A loop tryptophan, together with tyrosines and histidines from the strands, gave an aromatic character to the site on the target, a VOC family protein from the Bacteroidota/Chlorobiota group. All structures and effects described here came from computational prediction, not measurement, and real binding may differ.

Target sequence: MAKVVHFEIPAEDPKRAVEFFSTVFGWKFNRWGENNDYYLTESGPKEEPGIEGAIMKWNHPDQPIVNTIQVEDIESTLKLIEENGGEIVVPLQTIPGVGKHCYFKDPSGFLHGAMEPEME

Starting 64-residue minibinder: MEKLTLEEMFPKMSLVLYVVVFHKDESEEEKEEAFYKAAKNMGVSEEAIKKFFEYFKEVLEAMQ

The two are predicted to dock like this:
């Protein structure tokens, strides 16, 4: 069953947003790198329900929250997206070490990611 | 291309999405400039920007 496996929350001030989610919800964060404004969530043990995501510096105030859905067969999923009123906005890319990834709009016009992980 | 981790991929793909959506009707040169500016705004190192820029160009070509 396909599930959301990543979310991205854009923010004008990522440090303020990190502080908010940490204070209110107890979220913990690690930076992706030492000097960037992309903060990855760090949840507890993998046995606990929930997903990981990020808070990131926005580049436009209208940037939306974007969820990424993990699927078993991304190529079949792309066909279903297009057949059911969706639009592929960033074409499928193969990313060595990670797998395949694209971005699409649903029929309501909201942006989402979809990915198929690389097999080990 | 060098292998990436999930943690390396997501921020780079978010920059691609930003440019594709918010600079849709701009020239390739303008989109490339927007990509560099967005990456710097996010704090990505110059070396990392250069490596991922090839990916960005592949995306633009696939869209044409």
């Amino acid at each position: 069953m396909a599930k959301v496996v990543h979310f991205e929350i854009p923010a004008e001030d990522p440090k303020r947003a990190v502080e908010f989610f940490s204070t209110v919800f107890g979220w913990k964060f690690n930076r992706w790198g030492e000097n960037n404004d992309y903060y990855l969530t760090e949840s507890g043990p993998k046995e606990e329900p929930g997903i990981e995501g990020a808070i990131m510096k926005w580049n436009h105030p209208d940037q939306p929250i974007v969820n990424t859905i993990q699927v078993e067969d991304i190529e079949s999923t792309l066909k279903l997206i297009e057949e059911n009123g969706g639009e592929i906005v960033v074409p499928l890319q193969t990313i060595p070490g990670v797998g395949k990834h694209c971005y699409f709009k649903d029929p309501s016009g909201f942006l989402h990611g979809a990915m198929e992980p690389e097999m080990e | 291309m060098e292998k990436l981790t999930l943690e390396e991929m997501f921020p780079k793909m978010s920059l691609v999405l930003y440019v594709v959506v918010f600079h849709k009707d701009e020239s390739e040169e303008e989109k490339e400039e927007a990509f560099y500016k967005a990456a710097k705004n996010m704090g990505v190192s110059e070396e990392a920007i250069k490596k991922f820029f090839e990916y960005f160009k592949e995306v633009l070509e696939a869209m044409q």

The binder's first helix lay across the target's strands, while its N-terminal loop and other two helices met the surrounding residues. Each step edited the template, meaning the best design up to that point.

In step 1, the binder bearing Y18E+V59A was predicted to underperform the template by a wide margin. Binder Tyr18 in helix 1 had rested against target Asn59 and Gln63, and Val59 in helix 3 against target Gln93. The edited binder could not be placed reliably. Both edits removed packing surface, but their effects could not be separated.

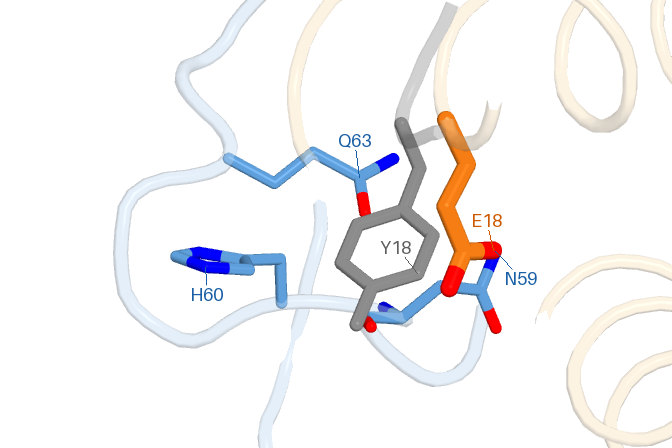
Y18E is shown with the old side chain gray, the new one orange, and target Asn59, His60 and Gln63 blue. Throughout, dashed lines are the polar contacts of just the one model drawn; the discussion ignores those that don't recur across predictions.

Carrying K3P+M9F in step 2, the binder was expected to attach far less firmly. Its loop residue Lys3 had contacted target Pro96 and Gly97, and Met9 in helix 1 had met target Ile95, Val98 and His101. No dependable complex emerged. Proline may have distorted the loop, or the rigid ring may have fitted poorly.

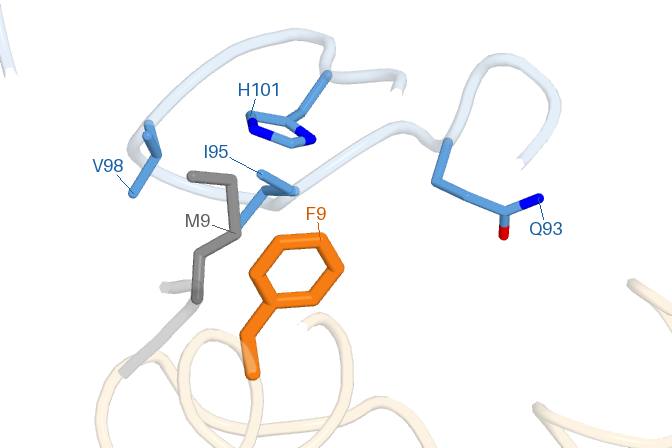
M9F is shown with target Gln93, Ile95, Val98 and His101.

With G43N in place in step 3, the target was predicted to be engaged better than by the template. Binder Gly43, in the loop after helix 2, had only grazed target Asn35 and Asn36. Asparagine supplied an amide that hydrogen-bonded to target Asp37, plausibly anchoring this polar stretch, and binder Tyr18 also reached target His60. The edit was carried forward.

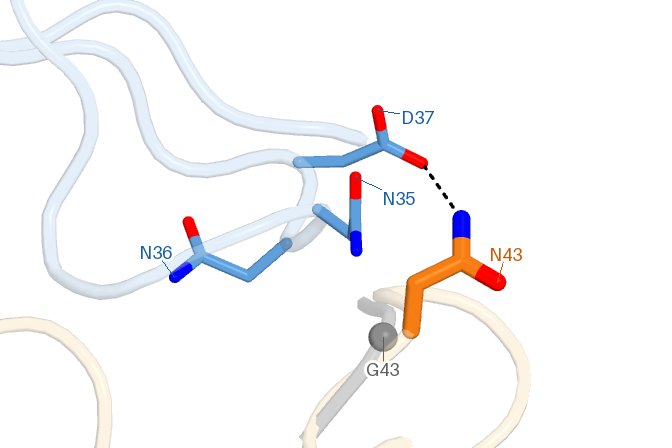
G43N is shown with target Asn35, Asn36 and Asp37.

Step 4 modeled E8M, which appeared to impair binding. Both side chains at this helix 1 position lay against target Trp32. Binder Ser14 gained a hydrogen bond to target Glu8, but binder Lys3 left target Pro96, and binder Leu4 lost both its packing with target Ile95 and its backbone hydrogen bond to Pro96. Loosening of the N-terminal loop may have outweighed the gain.

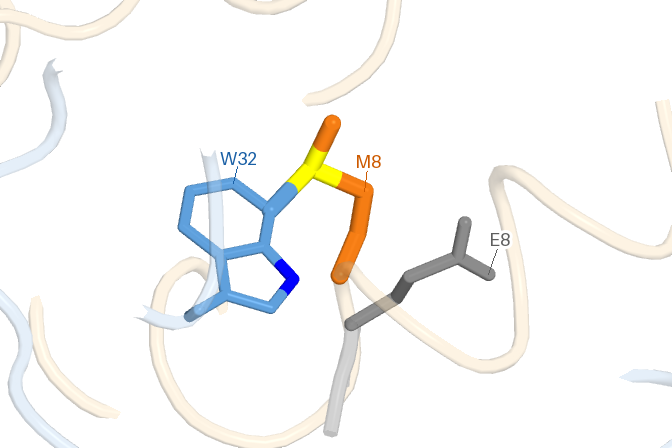
E8M is shown with target Trp32.

In step 5, the binder bearing F10R outperformed the template in the prediction. Phe10 in helix 1 had contacted target His6, Tyr38 and Thr68. Arginine stayed against His6 and Tyr38 and added a hydrogen bond to His6, suggesting that a long side chain with a polar tip suited these polar rings. Although binder Lys3, Glu8 and Met9 lost contact with target Pro96, Trp32 and Val98, respectively, the edit joined the template.

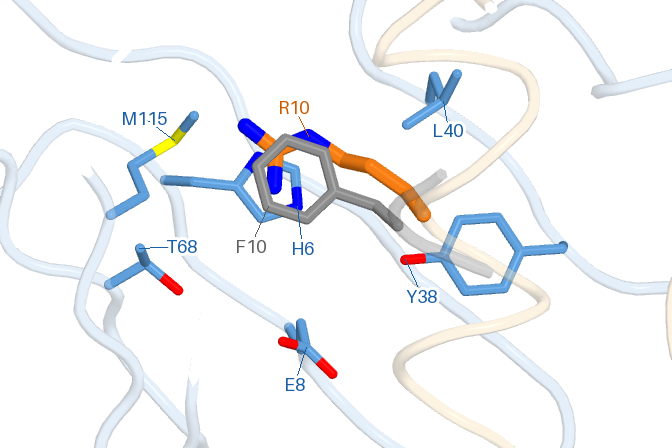
F10R is shown with target His6, Tyr38, Leu40 and Thr68.

Carrying M9L in step 6, the binder was expected to attach much less firmly. Leucine kept methionine's contact with target Ile95 and added Val98, yet binder Leu4 and Tyr55 both lost Ile95. The branched side chain may have disturbed the packing of its neighbors around that residue.

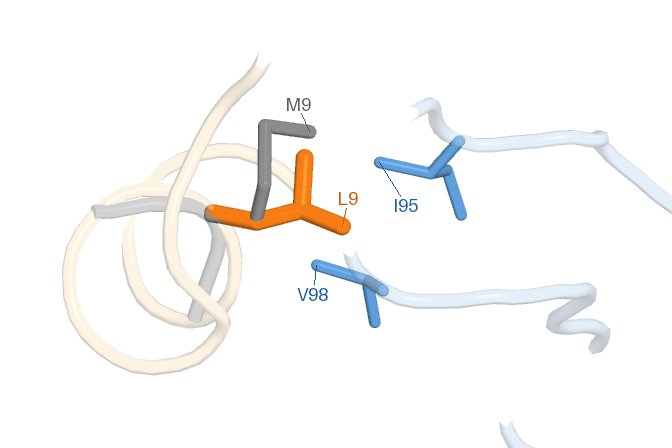
M9L is shown with target Ile95 and Val98.

With L6K in place in step 7, predicted engagement of the target was far worse. Leu6 in helix 1 had sat against target Val98 and Met115, and the variant had no reliable bound arrangement. Burying a charge on this nonpolar patch was probably costly.

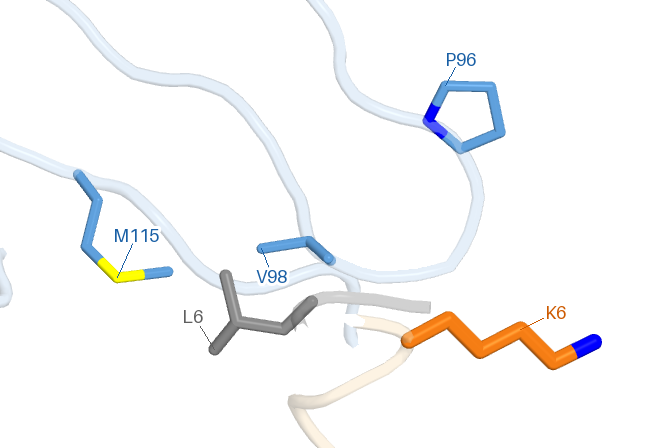
L6K is shown with target Pro96, Val98 and Met115.

Step 8 modeled A38R, which appeared to impair binding severely. Ala38 in helix 2 had lain against target Asn59, and the edited binder's position was uncertain. A space that suited a methyl group may have been too tight for arginine.

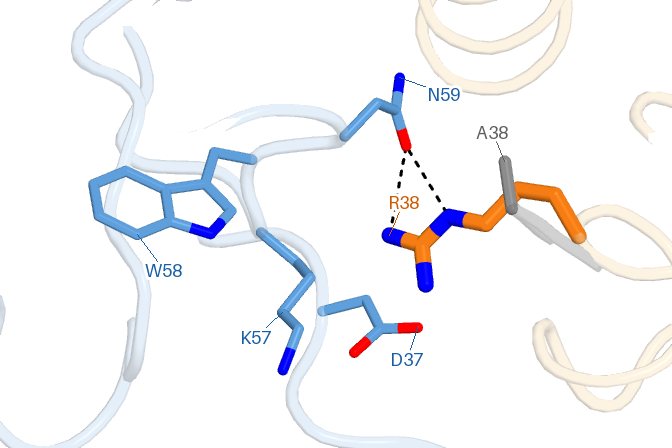
A38R is shown with target Asp37, Lys57, Trp58 and Asn59.

In step 9, the binder bearing V59Y was predicted to fall far short of the template. Binder Val59 had contacted target Gln93, but no trustworthy complex was obtained with tyrosine. The large ring may have kept helix 3 from seating.

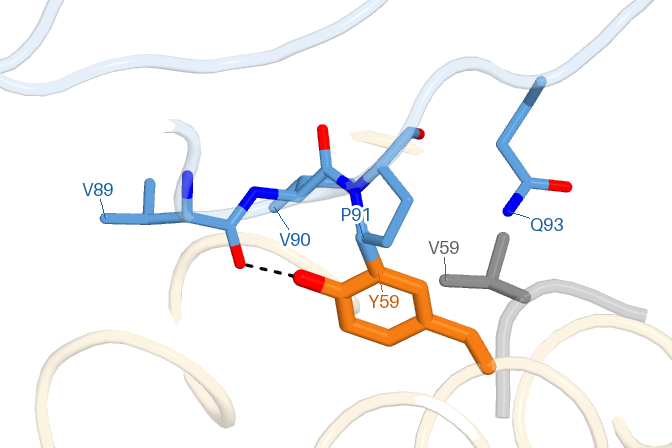
V59Y is shown with target Val89, Val90, Pro91 and Gln93.

Carrying M42L in step 10, the binder was expected to attach less firmly. This helix 2 residue kept its backbone hydrogen bond with target Asp37 but no longer touched Lys57, perhaps because leucine has a shorter reach. A new contact between binder Val44 and target Trp32 did not compensate.

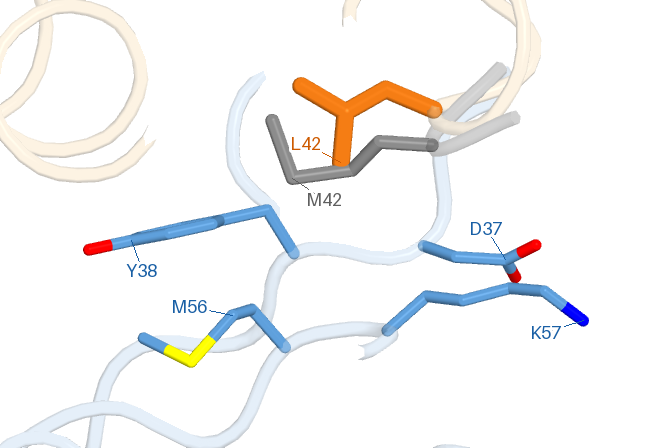
M42L is shown with target Asp37, Tyr38, Met56 and Lys57.

With L6M in place in step 11, the target was predicted to be engaged about as well as by the template. Methionine covered target Val98 and Met115 as leucine had, consistent with a need for nonpolar character there. Binder Arg10 and Ser14 gained hydrogen bonds to target Tyr38, while binder Tyr55 lost target Ile95. The edit was not retained.

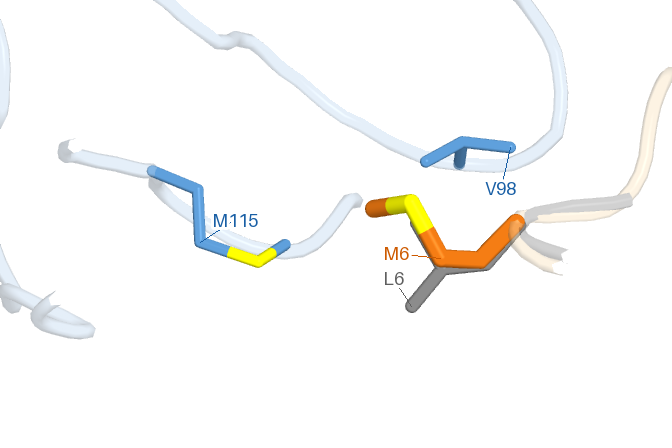
L6M is shown with target Val98 and Met115.

Step 12 modeled M9Y+S14L, which appeared to impair binding greatly. Binder Tyr9 kept target Ile95 and added Val98. In helix 1, Leu14 pressed against target Glu8, Met56 and Tyr103, which serine had only brushed. The added contacts did not explain the decline, although crowding by the ring or burial of the target's carboxylate by leucine could have contributed.

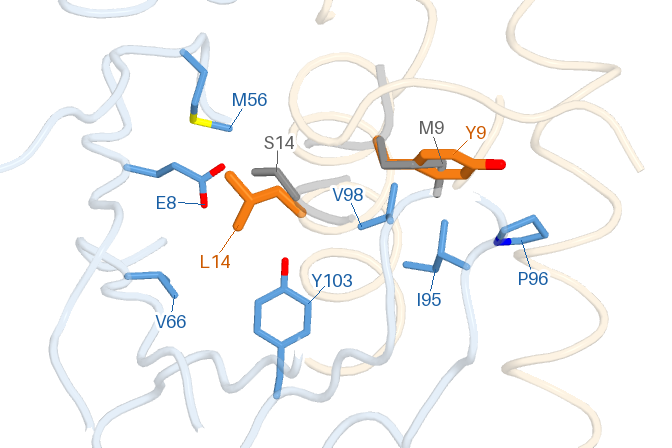
M9Y+S14L is shown with target Glu8, Met56, Ile95, Val98 and Tyr103.

In step 13, the binder bearing K3R+M42W was predicted to outperform the template. Binder Arg3 kept lysine's contact with target Gly97 and formed a salt bridge with target Glu118. Binder Trp42 preserved methionine's contacts with target Asp37 and Lys57, spread onto Tyr38 and Met56, and hydrogen-bonded to the Lys57 backbone, as an indole's broad face and NH group allow. Elsewhere, binder Ser14 and the Arg10 backbone hydrogen-bonded to target Tyr38, Arg10 reached target Leu40, and binder Asn43 lost its bond to target Asp37. Either edit could have driven the gain, and both were carried forward.

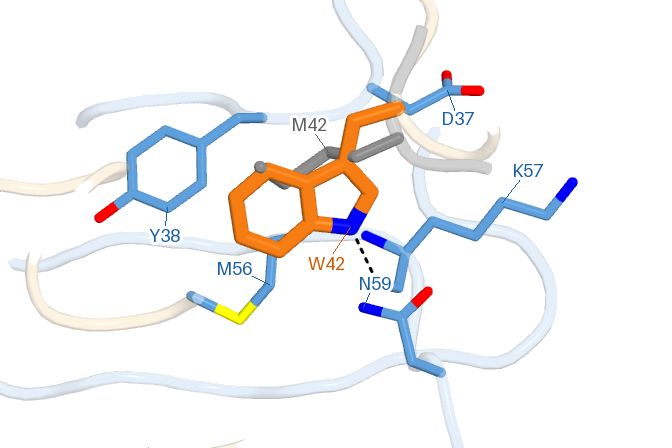
M42W is shown with target Asp37, Tyr38, Met56 and Lys57.

Carrying R10F in step 14, the binder was expected to attach less firmly. Phenylalanine touched target His6, Thr68 and Met115 but gave up the hydrogen bonds to His6 and Tyr38 and the packing against Tyr38 and Leu40. Binder Glu7, Ser14 and Asn43 also lost hydrogen bonds. Extra packing by binder Met9 and Met13 apparently could not replace this polar network.

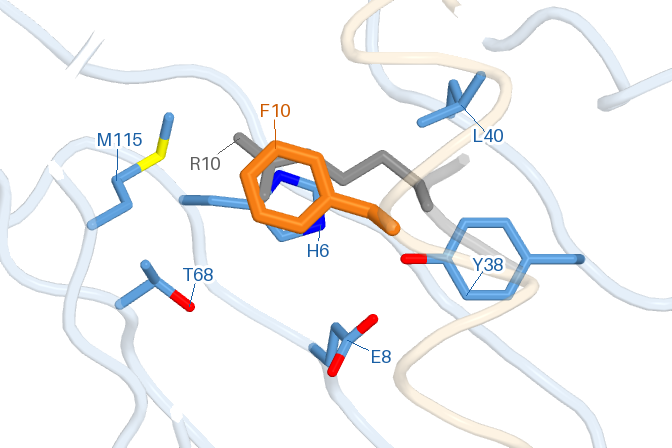
R10F is shown with target His6, Tyr38, Leu40, Thr68 and Met115.

With E8D in place in step 15, predicted engagement roughly matched that of the template, which was kept. Either acidic side chain only skimmed target Trp32, so length probably mattered little. That tryptophan gained contact with binder Val44 and lost its hydrogen bond to the backbone of binder Glu7.

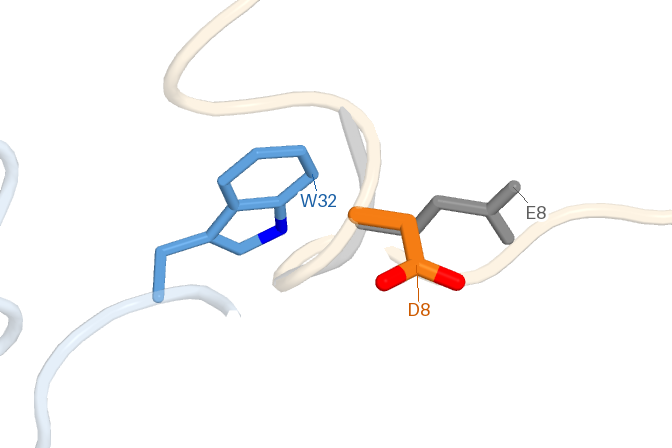
E8D is shown with target Trp32.

Step 16 modeled R10F+E28D, which appeared to impair binding. Binder Phe10 rested on target His6 and Thr68, again without the hydrogen bonds to His6 and Tyr38. Position 28 in helix 2 made no lasting target contact with either side chain. Given step 14, loss of the arginine was the likelier cause.

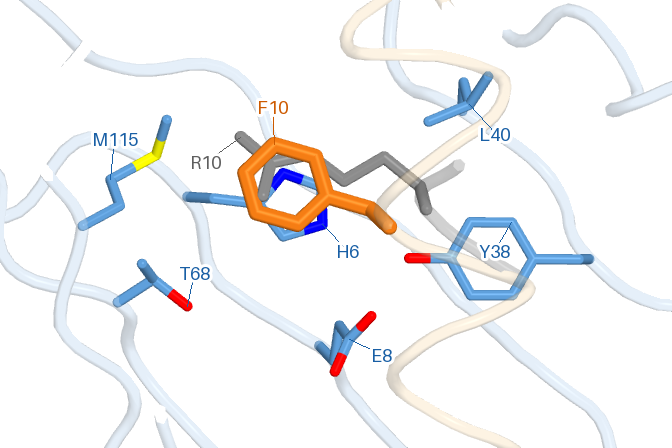
R10F is shown with target His6, Tyr38, Leu40 and Thr68.

The best design overall was that of step 13, carrying K3R+F10R+M42W+G43N. It was predicted to bind far better than the starting design, with a confidently modeled interface.

Final sequence: MERLTLEEMRPKMSLVLYVVVFHKDESEEEKEEAFYKAAKNWNVSEEAIKKFFEYFKEVLEAMQ

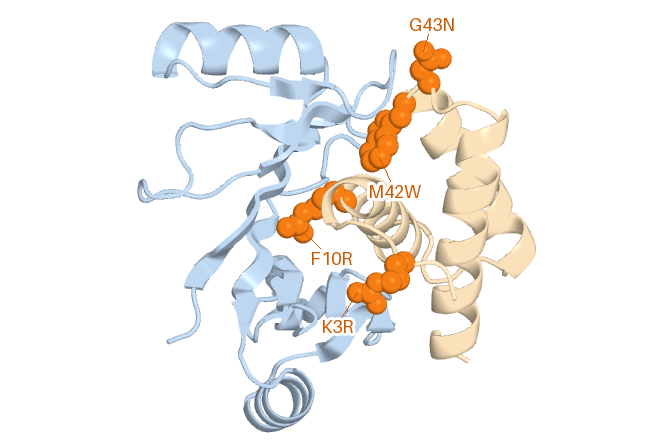
The final complex is shown with the target pale blue, the binder pale orange, and side chains that differ from the start as orange spheres.

The predictions favored a binder that combined hydrogen bonds along helix 1 with closely fitted nonpolar packing. Arginine was preferred to phenylalanine at binder position 10, facing target His6 and Tyr38. Position 6 called for a nonpolar side chain, leucine or methionine, against target Val98 and Met115, and position 9 did best with flexible methionine beside target Ile95. Asparagine was preferred to glycine at position 43, where it finally hydrogen-bonded to target Asn35 and Asn36. Tryptophan at position 42, over target Tyr38, Met56 and Lys57, and arginine at position 3, near target Glu118, were favored as a pair. Binder Met13, Leu17 and Val21 covered the patch around target Tyr103 and Leu111, but were never varied.

The predictions disfavored lysine at binder position 6, methionine in place of an acidic residue at 8, leucine at 9 or 42, and bulky replacements for Ala38 or Val59. Aromatic rings at 9, proline at 3, leucine at 14, glutamate at 18 and alanine at 59 appeared only in pairs of edits that fared poorly, so their individual costs remained uncertain.